Student: The target is bacterial 50S ribosomal protein L17, with this sequence: MRHRVSGYKLGRKTGSRKALYRILLNECIKRGKIRTTMSKAKAVQPKLEKLITLGRKGSVNDKRKAYSIVNNTEITNELFNVVSKRFETRDSGFTRITKLGYRKGDSSHMVELSIIDDITTESTENENEDE

The starting binder is a nanobody: EVQLVESGGGLVQPGGSLTLSCAASGFTVKDNLLAWYRQAPGKKRELVAFIFGDVEYLYMDSVKGRFTISRDNAKNSVYLQMNSLRAEDTAVYYCAAYKDDEARASWGQGTLVTVSS

Backbone model:
């Protein structure tokens, strides 16, 4: 059954849902972290991991794929030139979700989705991972 | 085609309240993502809050507990209720709408909020 034919609202919800995830991705890449609901973080996390993998590969085609996801030249450059370079020796596990408790008002489970910022995580750094 | 018109800005004392309105035309707010951004003098524009659907909303930490985003589908409008205002909330506030995969927002003209004693 073609859903779009029955609705005649071509791409509207799909576009806004993609914008939701794109906003969260771009803010997370820009700031290194973002605070959101658990459900949004779980939906975004695999996309963010894929973007970092593309940045680690570093080819022109990989950069074009990343741009098609984030649709922002400055974010794409930050991803490829800065963020992904921190993970040259790691193949996965670039991000972390940290529980923050429940949002007042609607009791949503809030979390912090972050890009691991310890380029020296090969166990020579004295920092703890709990922060 | 798509138009967003902000209103409700003004001068208010610290601790005061304002309600910003964003009237939309050319699309329906019910099924699209609407966001409030703000830009303080000399700073980059920053996300304040967004709403999408009935249960998808988010507030940045700096405004959590003080600001509330809401939507009126009958008036095709989105609101930002701002309580317990502080001097650092002084900014031009922009309404933005996202309606396709381009991640390109439609923007309003902005409304100035000044919090000063």
């Amino acid at each position: 059954m073609r859903h779009r034919v029955s609705g005649y609202k071509l791409g509207r919800k799909t576009g806004s849902r993609k914008a939701l995830y794109r906003i969260l991705l771009n803010e997370c890449i820009k700031r290194g972290k973002i605070r959101t609901t658990m459900s949004k973080a779980k939906a975004v996390q695999p996309k963010l991991e894929k973007l970092i993998t593309l940045g680690r590969k570093g080819s022109v085609n990989d950069k074009r794929k990343a741009y098609s996801i984030v649709n922002n030249t400055e974010i794409t450059n930050e991803l490829f030139n800065v963020v992904s370079k921190r993970f040259e020796t790691r193949d996965s596990g670039f991000t972390r979700i940290t529980k923050l408790g429940y949002r007042k008002g609607d009791s949503s489970h809030m979390v912090e989705l972050s890009i691991i910022d310890d380029i020296t995580t090969e166990s020579t750094e004295n920092e703890n991972e709990d922060e | 085609e798509v138009q967003l018109v902000e209103s409700g800005g003004g001068l208010v004392q610290p601790g005061g309240s304002l309600t910003l309105s964003c009237a939309a035309s050319g699309f329906t707010v019910k099924d699209n993502l609407l966001a409030w951004y703000r830009q303080a003098p000399g700073k980059k524009r920053e996300l304040v809050a967004f709403i999408f659907g009935d249960v998808e909303y988010l507030y940045m930490d700096s405004v959590k507990g003080r600001f509330t985003i809401s939507r009126d589908n009958a008036k095709n409008s989105v609101y930002l209720q701002m309580n317990s205002l502080r001097a650092e909330d002084t900014a031009v506030y922009y309404c933005a709408a996202y309606k396709d995969d381009e991640a390109r927002a439609s923007w309003g003209q902005g409304t100035l909020v000044t919090v000063s004693s």

How does it sit on the target?

Tutor: The prediction finds no dependable placement for it. Every structure we discuss, and every gain, loss or neutral result, is a computational estimate rather than a measurement. Numbering runs sequentially along each chain, without an antibody scheme.

Student: Round 1 is L58N/Y98F, in the binding loops CDR2 and CDR3. What happens?

Tutor: Predicted binding is essentially unchanged. Neither version settles reliably on the target, so there are no trustworthy contacts to compare. The starting design remains the parent, meaning the best design so far, on which each round builds.

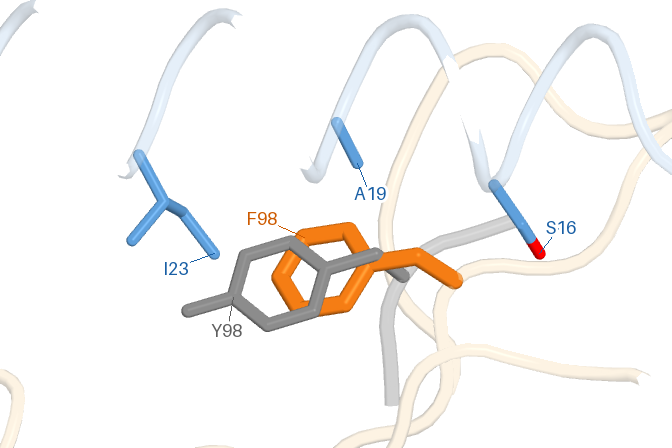
Y98F, with the old side chain gray, the new one orange, and target Ser16, Ala19 and Ile23 blue. Dashes in these pictures mark polar contacts in a single prediction; the discussion ignores those that don't recur across predictions.

Student: What about L58W/A103P in round 2?

Tutor: Predicted binding is improved, and this becomes the parent. A defined pose appears, with binder Trp58 lying against target Ile34 and hydrogen-bonding to the backbone of target Arg35. In CDR3, the backbone of Pro103 hydrogen-bonds to target Asn71. The broad indole may cover a nonpolar patch while proline restrains the loop, but their contributions can't be separated.

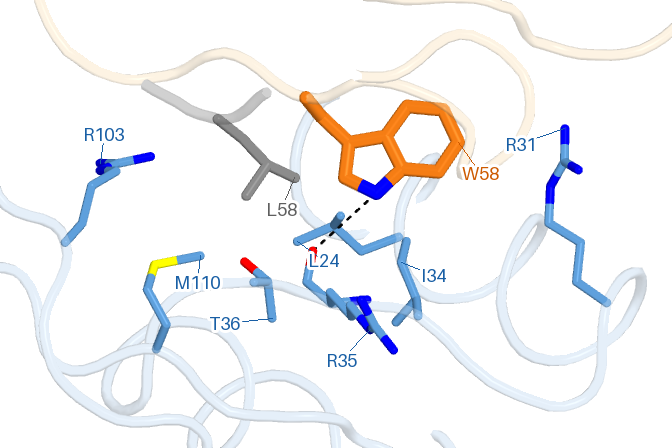
L58W among target residues including Leu24, Arg31, Ile34 and Arg35.

Student: Round 3 makes K99H in CDR3. Does it matter?

Tutor: The calculation is about neutral, so the parent keeps Lys99. That lysine only grazes target Gly15 and Ser16, and histidine makes no lasting contact. Elsewhere, binder Asp31 meets target Lys13 and the binder's Pro103 backbone bonds to target Arg22, without evident benefit.

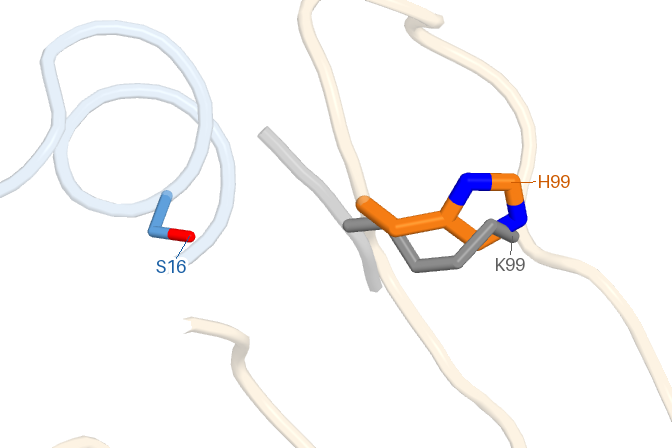
K99H beside target Ser16.

Student: How does round 4, E56M/Y98V/P103E, fare?

Tutor: It gives a large predicted loss, and the pose becomes uncertain. In the parent, Glu56 of CDR2 forms a salt bridge with target Lys40. Binder Tyr98 rests against target Ala19 and Ile23, its backbone bonding to target Ser16. Methionine lacks the charge, valine has far less surface than tyrosine, and glutamate removes proline's constraint. Any of these could contribute.

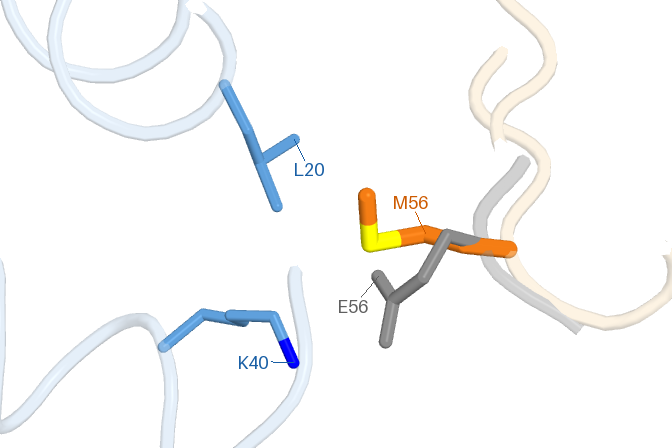
E56M laid onto the parent's pose, with target Leu20 and Lys40.

Student: And L33H/F52E/E56L in round 5?

Tutor: The calculation strongly disfavors it, leaving no reliable placement. Leu33 in CDR1 had covered target Leu20 and Ile23, and Phe52 in CDR2 had covered target Ser16 and Leu20. Polar replacements probably suit this largely nonpolar helix face poorly, and binder Leu56 cannot form the salt bridge to target Lys40.

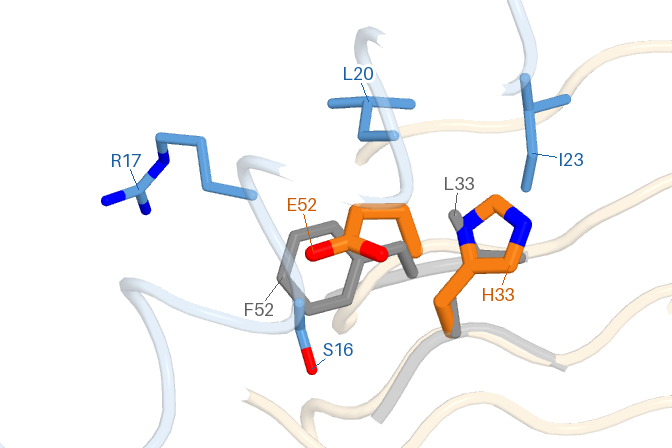
L33H/F52E laid onto the parent's pose, with target Ser16, Arg17, Leu20 and Ile23.

Student: Round 6 brings D31T/F50Y/D100Y, one substitution in each loop. What is predicted?

Tutor: The set is expected to hurt, and the pose is again unresolved. The parent's Asp100 hydrogen-bonds to the target backbone at Arg12, Lys13, Gly15 and Ser16, an arrangement a bulky tyrosine may not reproduce. Binder Phe50 sits against target Leu20, Ile23 and Leu24, where an added hydroxyl could be costly to bury. Binder Asp31 only brushes target Ser16, though no substitution is tested alone here.

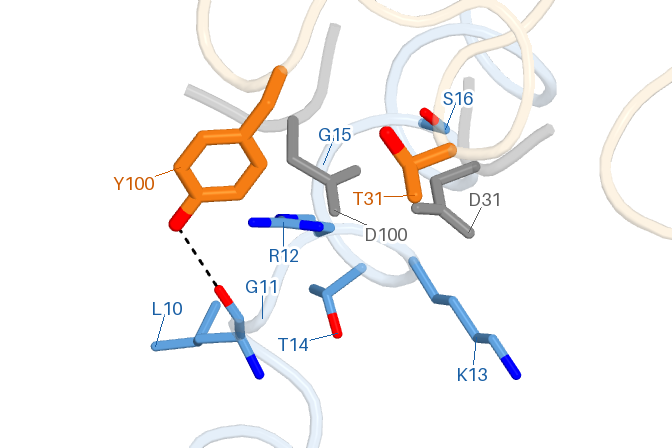
D31T/D100Y alongside the target stretch from Leu10 to Ser16.

Student: What does L34M/E56D/R104D do in round 7?

Tutor: It yields a predicted gain, and all three substitutions are carried forward. Binder Asp56 keeps the salt bridge to target Lys40 with a shorter side chain. In CDR3, Arg104 scarcely reached target Asn71, whereas Asp104 hydrogen-bonds to it. The binder's Pro103 backbone also gains a bond to target Arg22, while its position 34 has no stable contact before or after. Added negative charge may suit this basic target, but the credit belongs to the set.

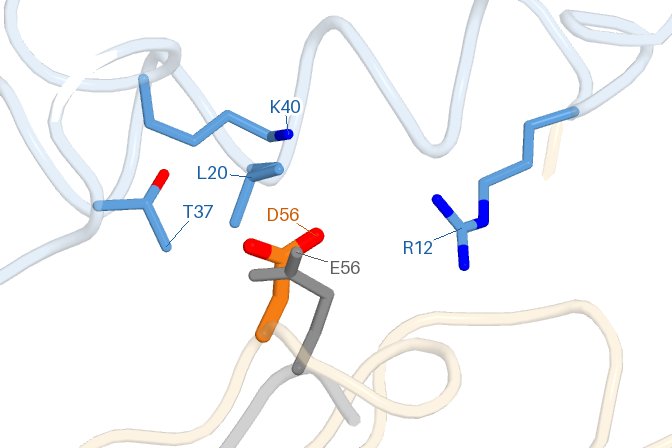
E56D with target Arg12, Leu20, Thr37 and Lys40.

Student: Round 8 is K30S/A105G, in CDR1 and CDR3. How does it compare?

Tutor: The pair is favored by the calculation and joins the parent. Neither position holds a persistent target contact in either form, although the backbone of binder Leu33 gains a hydrogen bond to target Ser16. The loops may adjust, but direct contacts at the substituted sites don't explain the result.

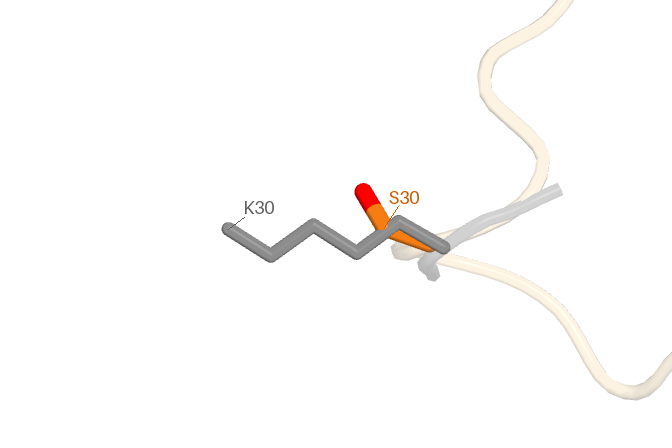
K30S, with no target residue near enough to be drawn.

Student: What follows from W58Q/D100T/P103H in round 9?

Tutor: Predicted binding is sharply reduced, with no dependable pose. In the current parent, Trp58 leans on target Ile34, Asp100 bonds to the backbone of target Gly15, and Pro103 skims target Arg22 and Asn71. The variant gives up an aromatic surface, a carboxylate and a loop constraint at once, so the cause is unclear.

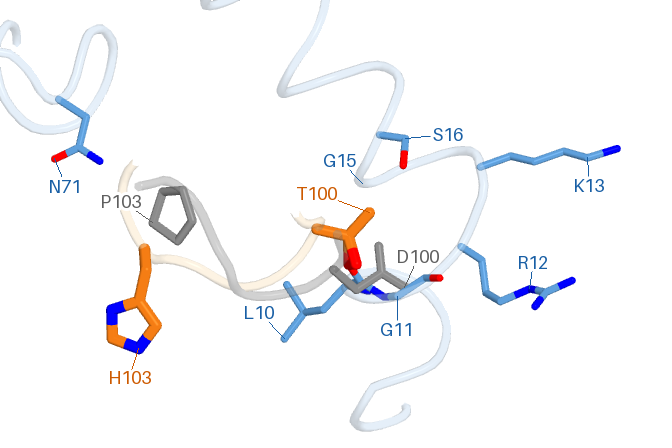
D100T/P103H with target residues including Gly15, Ser16 and Asn71.

Student: Round 10 stays within CDR2, with F52D/D56E/W58M. What is the result?

Tutor: A large predicted loss, and the binder can't be placed with confidence. Its Phe52 had lain across target Ser16, Arg17 and Leu20, and its Trp58 against target Ile34. Removing those rings seems a likelier cause than D56E, since glutamate paired with target Lys40 in an earlier parent.

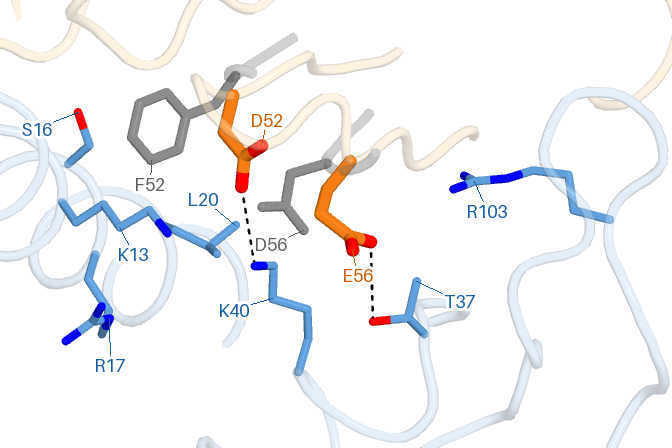
F52D/D56E with target residues including Ser16, Arg17, Leu20 and Lys40.

Student: And round 11, N32Y/F52D/W58M?

Tutor: This is expected to hurt badly, although a pose survives. Asn32 in CDR1 hydrogen-bonded to target Ser16, whereas Tyr32 finds no steady partner. Binder Asp52 bonds to that serine but gives up the ring's packing, and binder Met58 contacts target Glu27 and Ile34. The backbones of binder Leu33 and Tyr98 lose their bonds to the serine too. New contacts with target Gly15 and Lys40 apparently don't compensate.

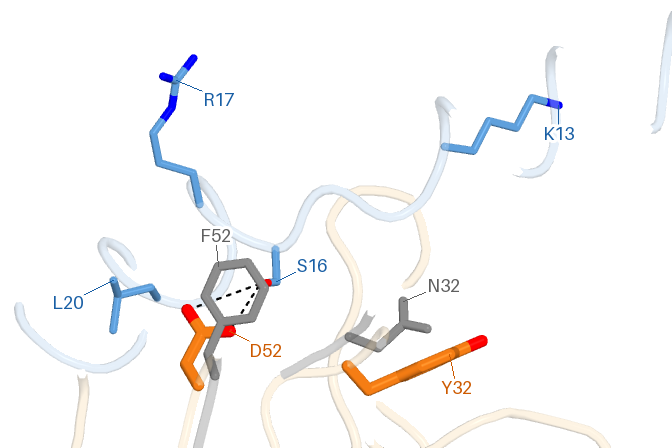
N32Y/F52D with target Lys13, Ser16, Arg17 and Leu20.

Student: Round 12 introduces two amides, F52N/D100Q. How do they do?

Tutor: They are heavily disfavored by the calculation. Binder Asn52 trades the ring's packing for a hydrogen bond to target Ser16, and binder Gln100 touches target Gly15 without aspartate's hydrogen bond. Bonds from binder Asn32 and Leu33 to target Ser16 disappear, as does the one from binder Tyr57 to target Arg103. The disturbance seems to spread beyond the substituted sites.

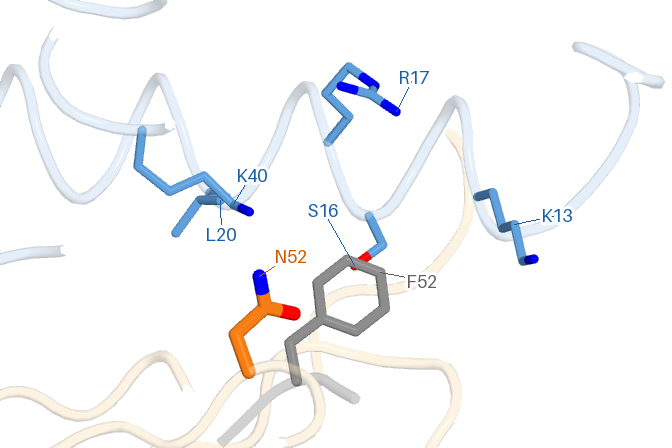
F52N with target Lys13, Ser16, Arg17, Leu20 and Lys40.

Student: What about Y57L/P103F in round 13?

Tutor: Predicted binding is greatly reduced. Tyr57 in CDR2 both lies against target Arg103 and hydrogen-bonds to it, while leucine, lacking the ring and hydroxyl, makes only glancing contact. Binder Phe103 sits more fully on target Asn71 than proline did, and the backbone of binder Arg45 gains a bond to target Lys30. Losing the tyrosine, the proline's rigidity, or both may outweigh those additions.

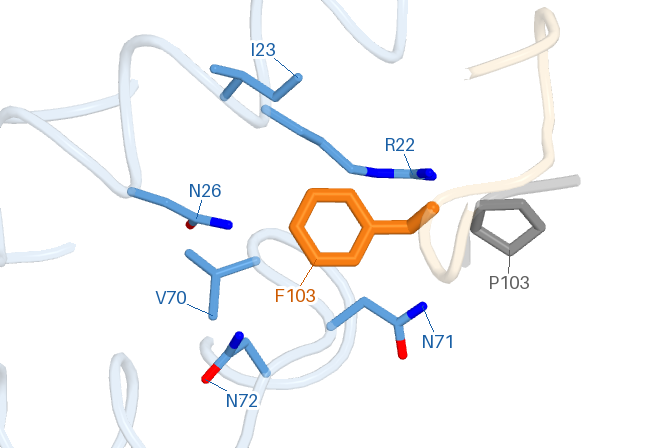
P103F with target residues including Arg22, Ile23 and Asn71.

Student: Round 14 is F52D alone. What does it show?

Tutor: A large predicted loss, this time attributable to one substitution. Phenylalanine covered target Ser16, Arg17 and Leu20, while aspartate hardly reaches the serine and leucine. Binder Asn32 also loses its bond to that serine, although binder Trp58 regains one to the backbone of target Arg35. Together with the glutamate and asparagine variants, this suggests the site needs broad nonpolar coverage, even with an arginine nearby.

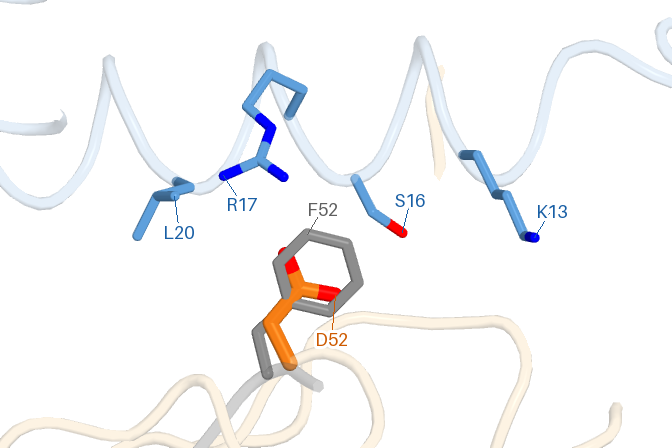
F52D with target Lys13, Ser16, Arg17 and Leu20.

Student: How does D56W fare in round 15?

Tutor: It is strongly disfavored by the calculation, and no clear pose remains. Binder Asp56 touched target Leu20 and paired with target Lys40. Tryptophan removes the charge and adds considerable bulk, and either could matter. A preference for an acid would also fit the earlier methionine and leucine variants. The parent is still the design from round 8.

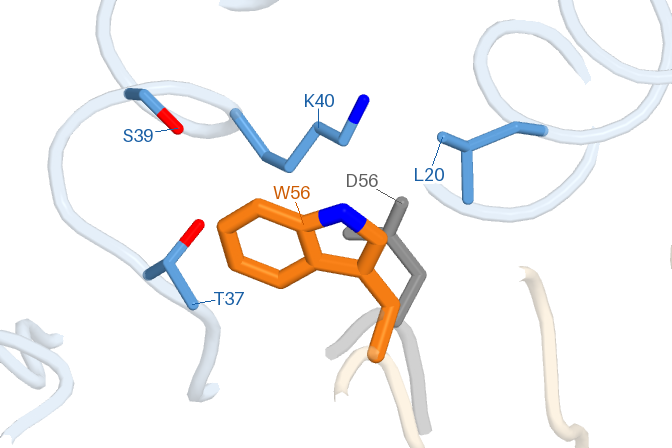
D56W with target Leu20, Thr37, Ser39 and Lys40.

Student: Round 16 applies K99H to this parent. What happens?

Tutor: Predicted binding is improved, and the substitution is kept. As before, lysine lightly brushes target Gly15 and Ser16 and histidine has no lasting contact, so the contacts don't explain the gain. Shedding a positive charge near a basic target might help, but the same substitution was neutral in round 3, so any benefit seems to depend on the surrounding sequence.

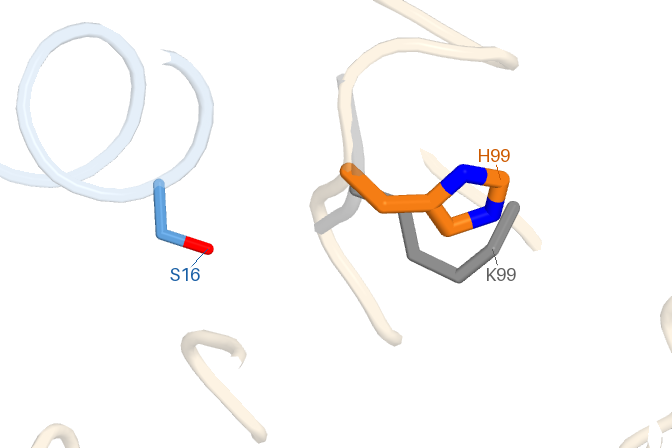
K99H near target Ser16.

Student: Which design comes out best overall?

Tutor: The one from round 16: EVQLVESGGGLVQPGGSLTLSCAASGFTVSDNLMAWYRQAPGKKRELVAFIFGDVDYWYMDSVKGRFTISRDNAKNSVYLQMNSLRAEDTAVYYCAAYHDDEPDGSWGQGTLVTVSS

It carries K30S/L34M/E56D/L58W/K99H/A103P/R104D/A105G. Its predicted binding is greatly improved over the start, and its interface is confidently modelled.

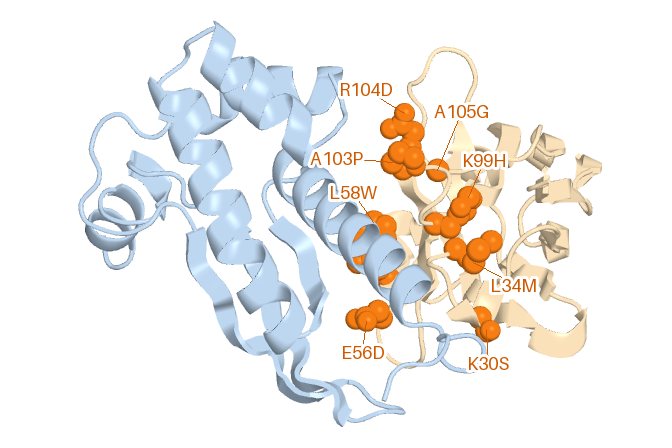
The whole final complex, with the target pale blue, the binder pale orange, and side chains that differ from the start as orange spheres.

Student: So what does this target want from a binder?

Tutor: The predictions favor a nonpolar center. Binder Leu33, Phe50, Phe52 and Tyr98 cover the target helix around Ala19, Leu20, Ile23 and Leu24, while binder Trp58 lies against target Glu27, Arg31 and Ile34.

Around that center, they favor matched polar partners: an acid at binder position 56 for target Lys40, Tyr57 for target Arg103, Asn32 for target Ser16, and Asp104 for target Asn71. The binder's framework adds a salt bridge from Lys44 to target Glu74. The evidence is firmest for binder Phe52 and Asp56, where single substitutions isolate the effect.

The calculations argue against polar replacements for the central hydrophobic residues, even when a new hydrogen bond appears, and against uncharged, bulky residues at position 56. They also favor keeping the binder's Asp100 and Pro103, though those were only changed alongside other positions.